Edits to a Minibinder for a Nocardia ESAT-6-like Protein

The target is an ESAT-6-like protein from Nocardia.

Target sequence: MTTTNSGGYSVDLEHLNDVTTRLGGLVGFIADSLAGLDSRIAAAHQSWSGQAADAHATAHREWSQAATEAREGIDTMRAAAATAHTAYTDALTTNLGILGR

Starting binder sequence: NLLRRKLKKKVKKYVKKIIKIKEKTVDEAVEVIPDEGPKEGLKSGAKAIIKLFKKYEEVEDPEILEIIADVLEKLKKKKKALEASN

Computed backbone of the complex, before any changes:
């Protein structure tokens, strides 16, 4: 998106930088929370004895698959934020936001 | 049974709040990011994260529900810090 006004150029780029920074912070916190959750759930599953073990093993496997997918999504979002920040830096140094998309 | 119902309501409320935060942050990023590649990555990643949070609502075990509620509470506190920049 391209915007022009008496301060809009630097405000739009600052907004992009702010948004990608906040996105990175949220993504990092989610990643840390998932690691903690995995450890605590694995410990809880160890305390479940044999008669419930099959049901819990299935649930744990499905949970682990979803957590893996979420971590991959987190990594994809980090890469997207880095790419957007690079575009910001390039626009600032090359042609004040006329690089286009 | 009553404790489980209270925990499930709490988890559902937290999941709704976290999804709303994700929608605001990701939707805002998609709007301002110019390239289609990064936009697709954000949408795909957000979908995977929402899928995980929806799994929290399916949990019946009260011990696991307490763990999930604790994690979601920490996310809520982090969200408050992030929103202070808005």
């Amino acid at each position: 998106m391209t915007t022009t006004n008496s301060g809009g150029y630097s405000v739009d780029l600052e907004h992009l930088n702010d948004v990608t920074t906040r996105l990175g912070g949220l993504v990092g916190f989610i990643a840390d929370s998932l690691a903690g959750l995995d450890s605590r759930i694995a410990a809880a599953h160890q305390s479940w004895s044999g008669q419930a073990a099959d049901a819990h093993a299935t649930a744990h496997r499905e949970w682990s698959q979803a957590a893996t997918e979420a971590r991959e999504g987190i990594d994809t979002m980090r890469a997207a934020a880095a790419t957007a920040h690079t575009a910001y830096t390039d626009a600032l140094t090359t042609n004040l936001g006329i690089l286009g998309r | 049974n009553l404790l489980r119902r209270k925990l499930k309501k709490k988890v559902k409320k937290y999941v709704k709040k976290i999804i709303k935060i994700k929608e605001k942050t990701v939707d805002e990023a998609v709007e301002v990011i110019p390239d289609e590649g990064p936009k697709e990555g954000l949408k795909s990643g957000a979908k995977a994260i929402i899928k995980l949070f929806k799994k929290y609502e399916e949990v019946e075990d009260p011990e696991i529900l307490e763990i999930i509620a604790d994690v979601l509470e920490k996310l809520k506190k982090k969200k408050k810090a992030l929103e202070a920049s808005n």

Nothing here has been measured: both the structures and the effects on binding are computed predictions.

1. What happens when the starting binder, our first parent, takes V32Y in helix 1 and I67Y in helix 3? The variant is predicted to bind worse. In the parent, V32 rests against target H15 and L16, and I67 against target L37 and R40. The tyrosines may be too bulky for these sites, but the variant cannot be placed reliably on the target, so their contacts are unknown. Neither edit is kept.

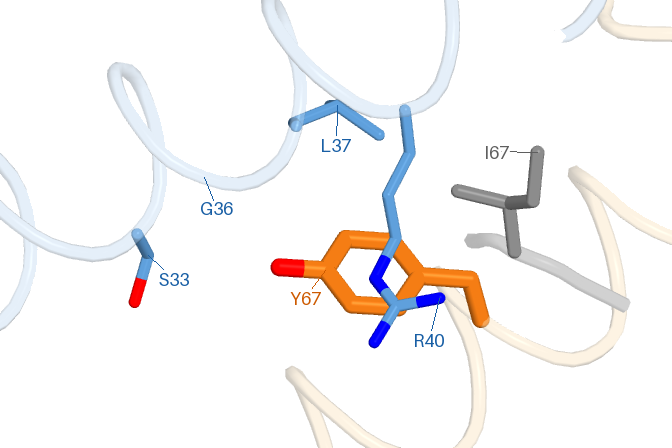
Binder edit I67Y, with the old side chain in gray, the new one in orange, and target S33, G36, L37 and R40 in blue. Each close-up shows one of several predicted models, with close polar atoms joined by dashes; the text follows the consensus of the predictions, so the two can differ.

2. How does the binder fare with P34E in the first loop and K55N in helix 2? Predicted binding is reduced, and the parent stays. Binder P34 has no consistent partner, while K55 forms a salt bridge with target E62. Neutral asparagine cannot keep that charge pairing, and removing proline may loosen the loop. Both explanations are tentative, since the variant's bound position is uncertain.

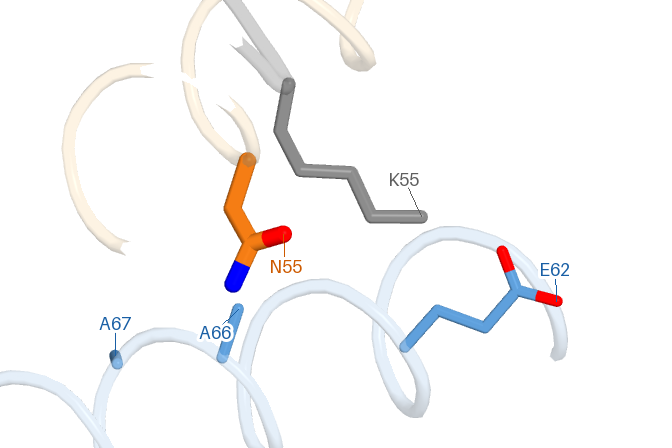
K55N, with the variant overlaid on the parent's pose, beside target E62, A66 and A67.

3. What do the neighboring loop edits I33V and P34K do? This variant is predicted to bind worse and is set aside. The parent's I33 touches both L16 and A84 of the target. A shorter valine might not reach both, and the loop again loses its proline, but there is no dependable model of the complex to separate these possibilities.

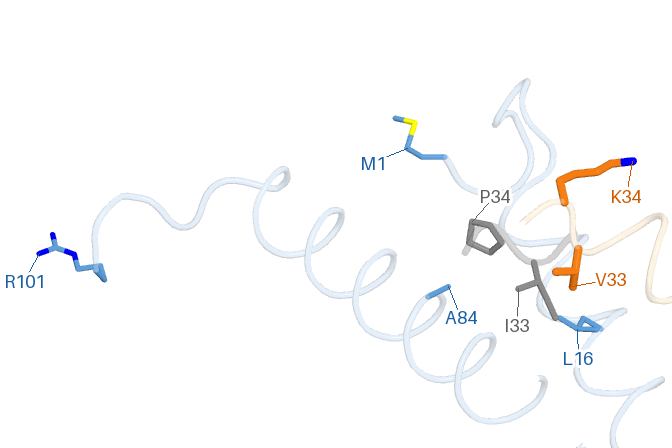
I33V and P34K with target M1, L16, A84 and R101.

4. What follows from P38V in helix 2 and K79L in helix 3? The variant is predicted to bind far better and becomes the parent. Binder V38 meets target A80 and T83, as the proline did, while L79 reaches target F29, where lysine had no stable contact. Binder Y56 also gains a hydrogen bond to target S33, and binder V71 and L82 pick up target G36 and F29, respectively. Removing a helical proline and adding a nonpolar partner for an aromatic ring could both contribute.

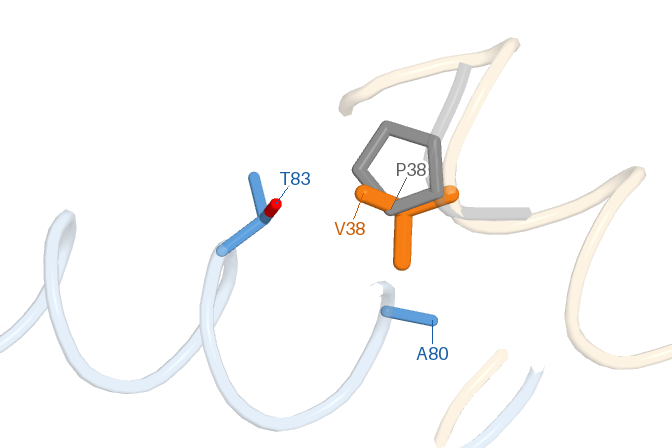
P38V next to target A80 and T83.

5. How do I49L in helix 2 and L75P in helix 3 affect the binder? They reduce predicted binding, and both are dropped. Binder position 49 extends its contacts from target I30 to A70, I74 and M77. Position 75, however, keeps target F29 while losing D32 and S33, and binder Y56 loses its hydrogen bond. Proline cannot donate a backbone hydrogen bond, so a disturbed helix 3 plausibly outweighs the added packing.

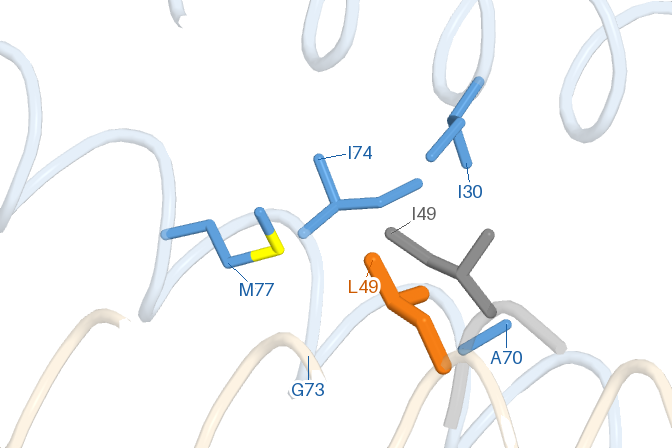
I49L among target I30, A70, G73, I74 and M77.

6. What is the effect of K22I in helix 1 with L52F in helix 2? Predicted binding is improved, and both edits carry forward. The binder's lysine only grazed target L26, whereas I22 sits against target I30. Binder F52 retains leucine's contacts with target L34, W63, A66 and A70 and adds A67, while binder F53 and Y56 also reach L34. Fuller coverage of this nonpolar surface probably helps, though neither edit can take the credit alone.

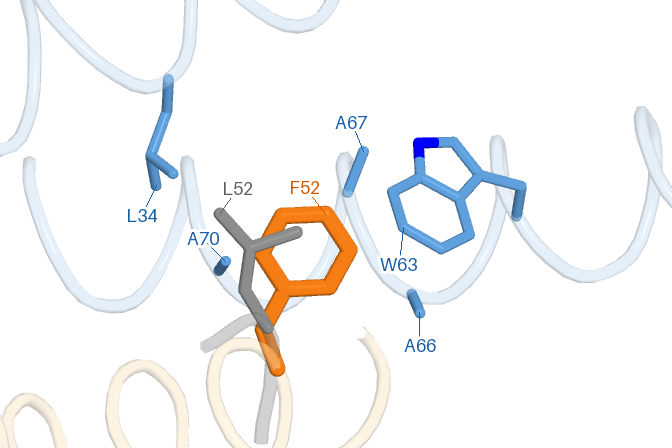
L52F with target L34, W63, A66, A67 and A70.

7. How does a variant with I67V and L82Y, both in helix 3, compare? It is predicted to bind worse, so the parent stands. Binder V67 still touches target R40. At binder position 82, leucine lies against target G25, L26 and F29; tyrosine trades L26 for R22 and hydrogen bonds to the backbone of target T21. The new polar contact may not repay the lost nonpolar one, although shortening residue 67 could also matter.

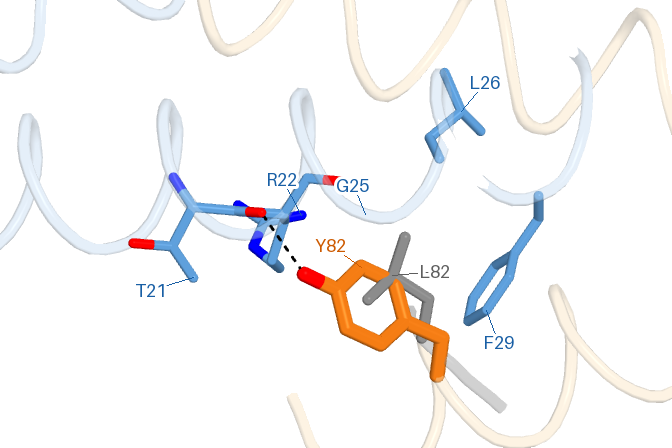
L82Y beside target T21, R22, G25, L26 and F29.

8. What comes of Y56L in helix 2 and N86Q at the binder's C-terminus? The variant is predicted to bind better and replaces the parent. Binder Y56 lay against target L34, L37 and W63, but L56 only brushes the last two. Position 86 keeps target R22. Elsewhere, binder E28 gains target V19 and binder F52 gains target L37, while other contacts disappear. These mixed changes do not clearly explain the improvement.

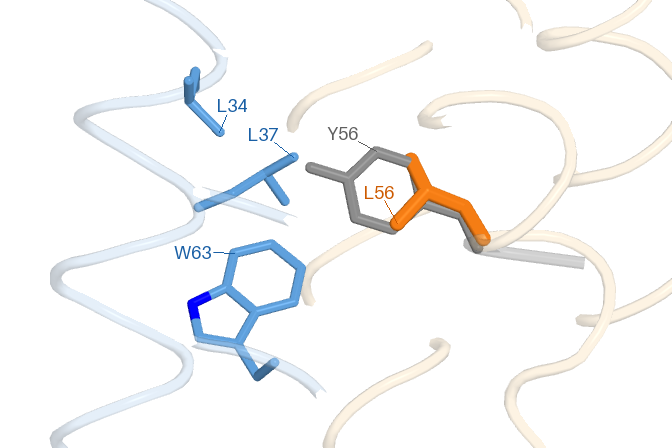
Y56L near target L34, L37 and W63.

9. What if G41N in helix 2 is paired with D70W in helix 3? Predicted binding is essentially unchanged, and the parent is retained. Binder G41 skims target T76, M77 and A80, whereas asparagine settles on T76. At binder position 70, a salt bridge to target R40 gives way to tryptophan packing against the same arginine. That bridge appears replaceable, at least in this combination.

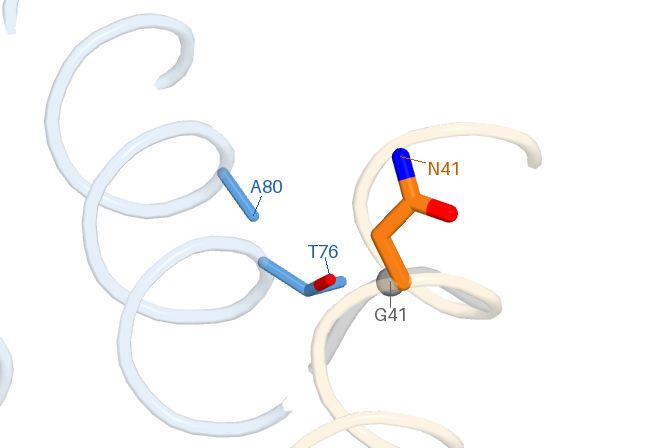
G41N with target T76 and A80.

10. How does the binder respond to V38I and A46M in helix 2? Predicted binding is greatly reduced, and neither edit survives. In the parent, V38 fits against target A80 and T83, and A46 lies just within reach of target M77. Both edits add bulk and might push helix 2 away from the target, but no trustworthy bound arrangement emerges to confirm this.

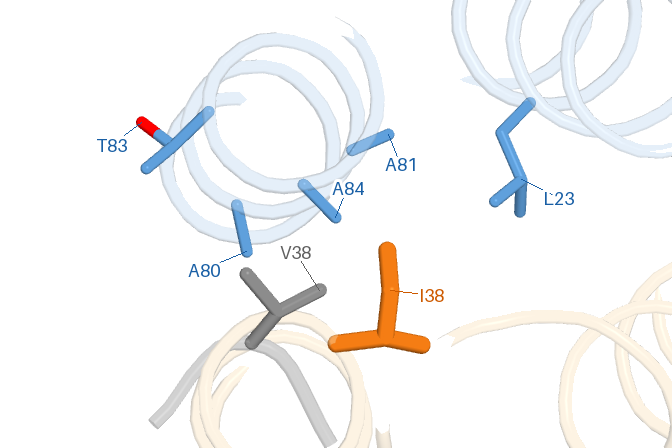
V38I among target L23, A80, A81, T83 and A84.

11. Where do L42A in helix 2 and L79Y in helix 3 leave the design? It is predicted to bind about as well as the parent, which stays. Shrinking binder L42 gives up packing with target L23 and A80, leaving faint contact with M77 and A80. Binder Y79 keeps target L26 and exchanges F29 for packing and a hydrogen bond with R22. Gains at one site may offset losses at the other.

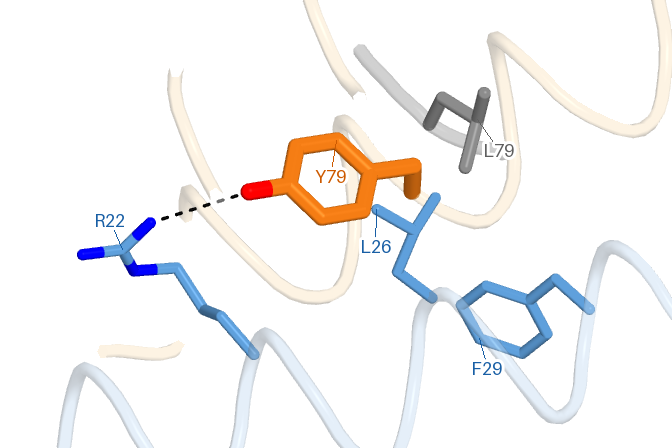
L79Y beside target R22, L26 and F29.

12. What do L75T and L82E in helix 3 bring? The variant is predicted to bind worse and is discarded. Binder T75 hydrogen bonds to target S33 but lacks leucine's contacts with F29 and I30. Binder E82 holds only target F29, losing R22, G25 and L26. Polar side chains probably cover this largely nonpolar stretch poorly. Farther away, binder E63 and I64 both let go of target W48.

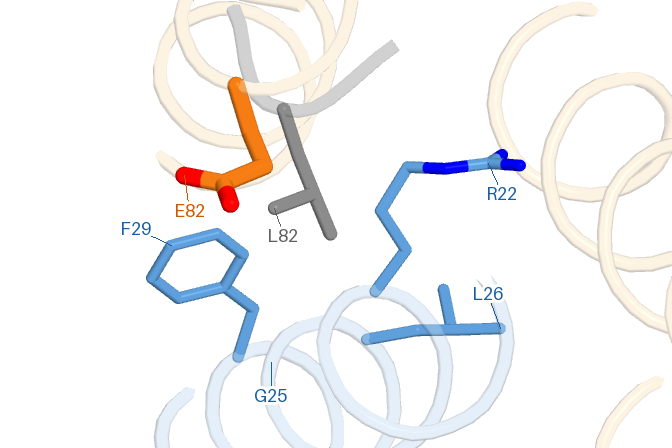
L82E with target R22, G25, L26 and F29.

13. What results from A29V in helix 1 and F52I in helix 2? Predicted binding is reduced, leaving the parent in place. Binder V29 adds target V19 to the existing L23 contact. Binder I52 keeps most of phenylalanine's partners but swaps target L37 for A67. The contacts offer no clear cause, though a flat ring may suit the patch around target W63 better, and both new residues are beta-branched, which can be unfavorable in helices.

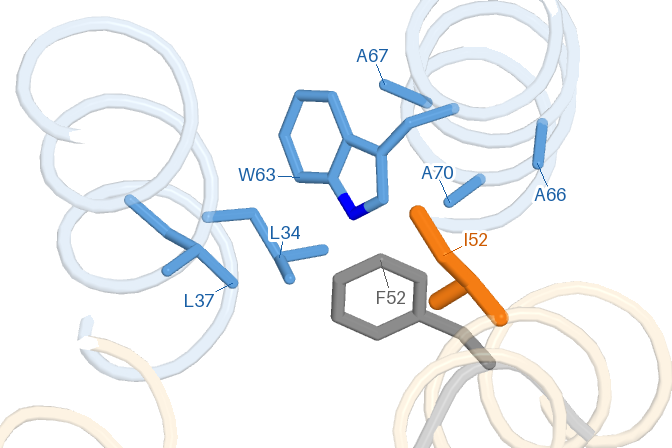
F52I among target L34, L37, W63, A66, A67 and A70.

14. How do I22V in helix 1 and I64N in helix 3 play out? The binder is predicted to bind worse with them, so both isoleucines stay. Binder V22 hardly reaches target I30, which I22 contacts well. Binder N64 hydrogen bonds to target H45 but abandons isoleucine's packing against I41 and W48. Lost nonpolar contact at either site could account for the decline.

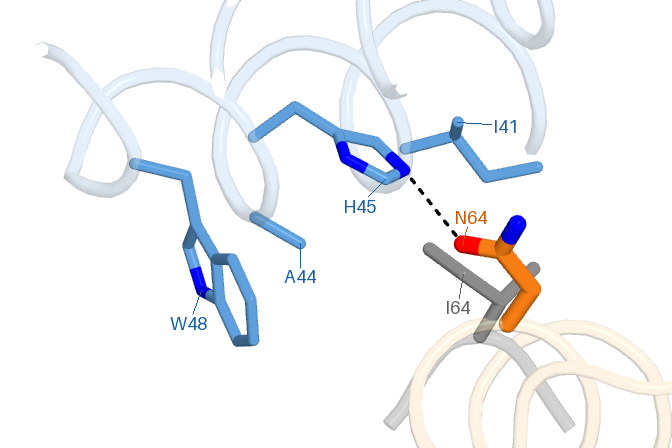
I64N near target I41, A44, H45 and W48.

15. What happens with G45Q and A46K, adjacent in helix 2? Predicted binding is reduced, and the edits are not kept. Binder Q45 presses on target G73, T76 and M77, which glycine only approached, while position 46 still just grazes M77. Meanwhile, binder A29, I49 and F52 lose target L23, I30 and W63, respectively. Despite some new contacts elsewhere, the longer side chains may shift the helix into a poorer fit.

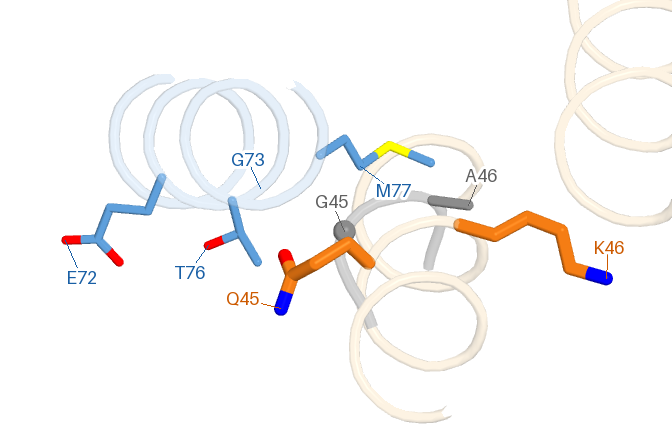
G45Q and A46K with target E72, G73, T76 and M77.

16. How does K55R in helix 2 with I67M in helix 3 compare? Predicted binding stays about level, so the parent remains. Binder R55 preserves lysine's salt bridge to target E69 and adds contact with A66. Binder M67 keeps target R40 but loses I41, and binder D61 and E63 lose target W48. Each edit conserves its side chain's general character, which may explain the tolerance.

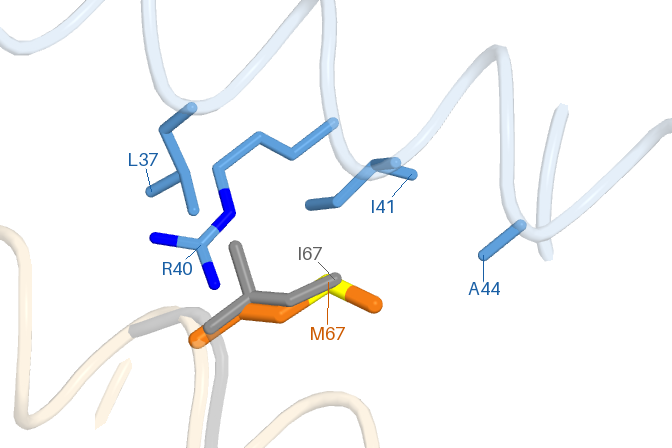
I67M beside target L37, R40, I41 and A44.

17. What is the outcome of A48K and I49L in helix 2? Predicted binding is about the same, and neither edit is adopted. Binder A48 makes only glancing contacts, whereas K48 lies against target E72 and G73 and forms a salt bridge with E72. Binder L49 keeps target I30, G73 and I74 and adds A70. The extra contacts bring no evident benefit, perhaps partly because pairing charges costs them favorable contact with water.

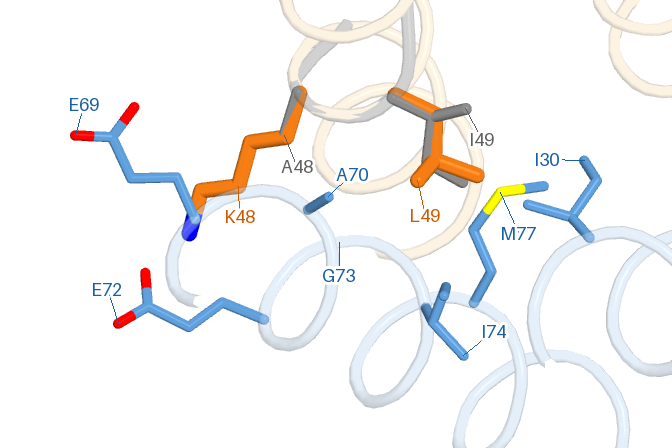
I49L and A48K with target I30, E69, A70, E72, G73, I74 and M77.

The best design overall is variant 8, which carries K22I, P38V, L52F, Y56L, K79L and N86Q and is predicted to bind far better than the starting binder.

Final sequence: NLLRRKLKKKVKKYVKKIIKIIEKTVDEAVEVIPDEGVKEGLKSGAKAIIKFFKKLEEVEDPEILEIIADVLEKLKKKLKALEASQ

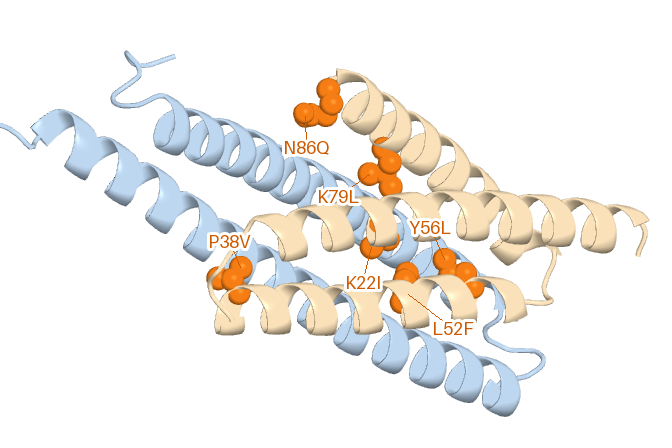
The whole final complex, with the target in pale blue, the binder in pale orange, and side chains that differ from the start as orange spheres.

Against this target, the predictions favor a broad nonpolar face spread across the binder's three helices. Binder leucines 75, 79 and 82 cover the patch around target L26 and F29, and binder I22 and I49 meet target I30. Phenylalanine at binder position 52 suits target L34, L37 and W63, isoleucine at 64 suits target I41 and W48, and a compact valine at 38 suits target A80 and T83. Binder K55 and D70 pair with target E69 and R40, although variants with arginine at 55 or tryptophan at 70 hold their level.

The predictions also favor keeping binder I33 and P34 in the loop and small residues at 45 and 46. They disfavor variants with proline at 75, polar replacements at 64, 75 or 82, or tyrosines at 32 and 67. Because the edits come in pairs, each single-position preference is an inference. Overall, variants that add a hydrogen bond while giving up nonpolar packing show no gain in predicted binding.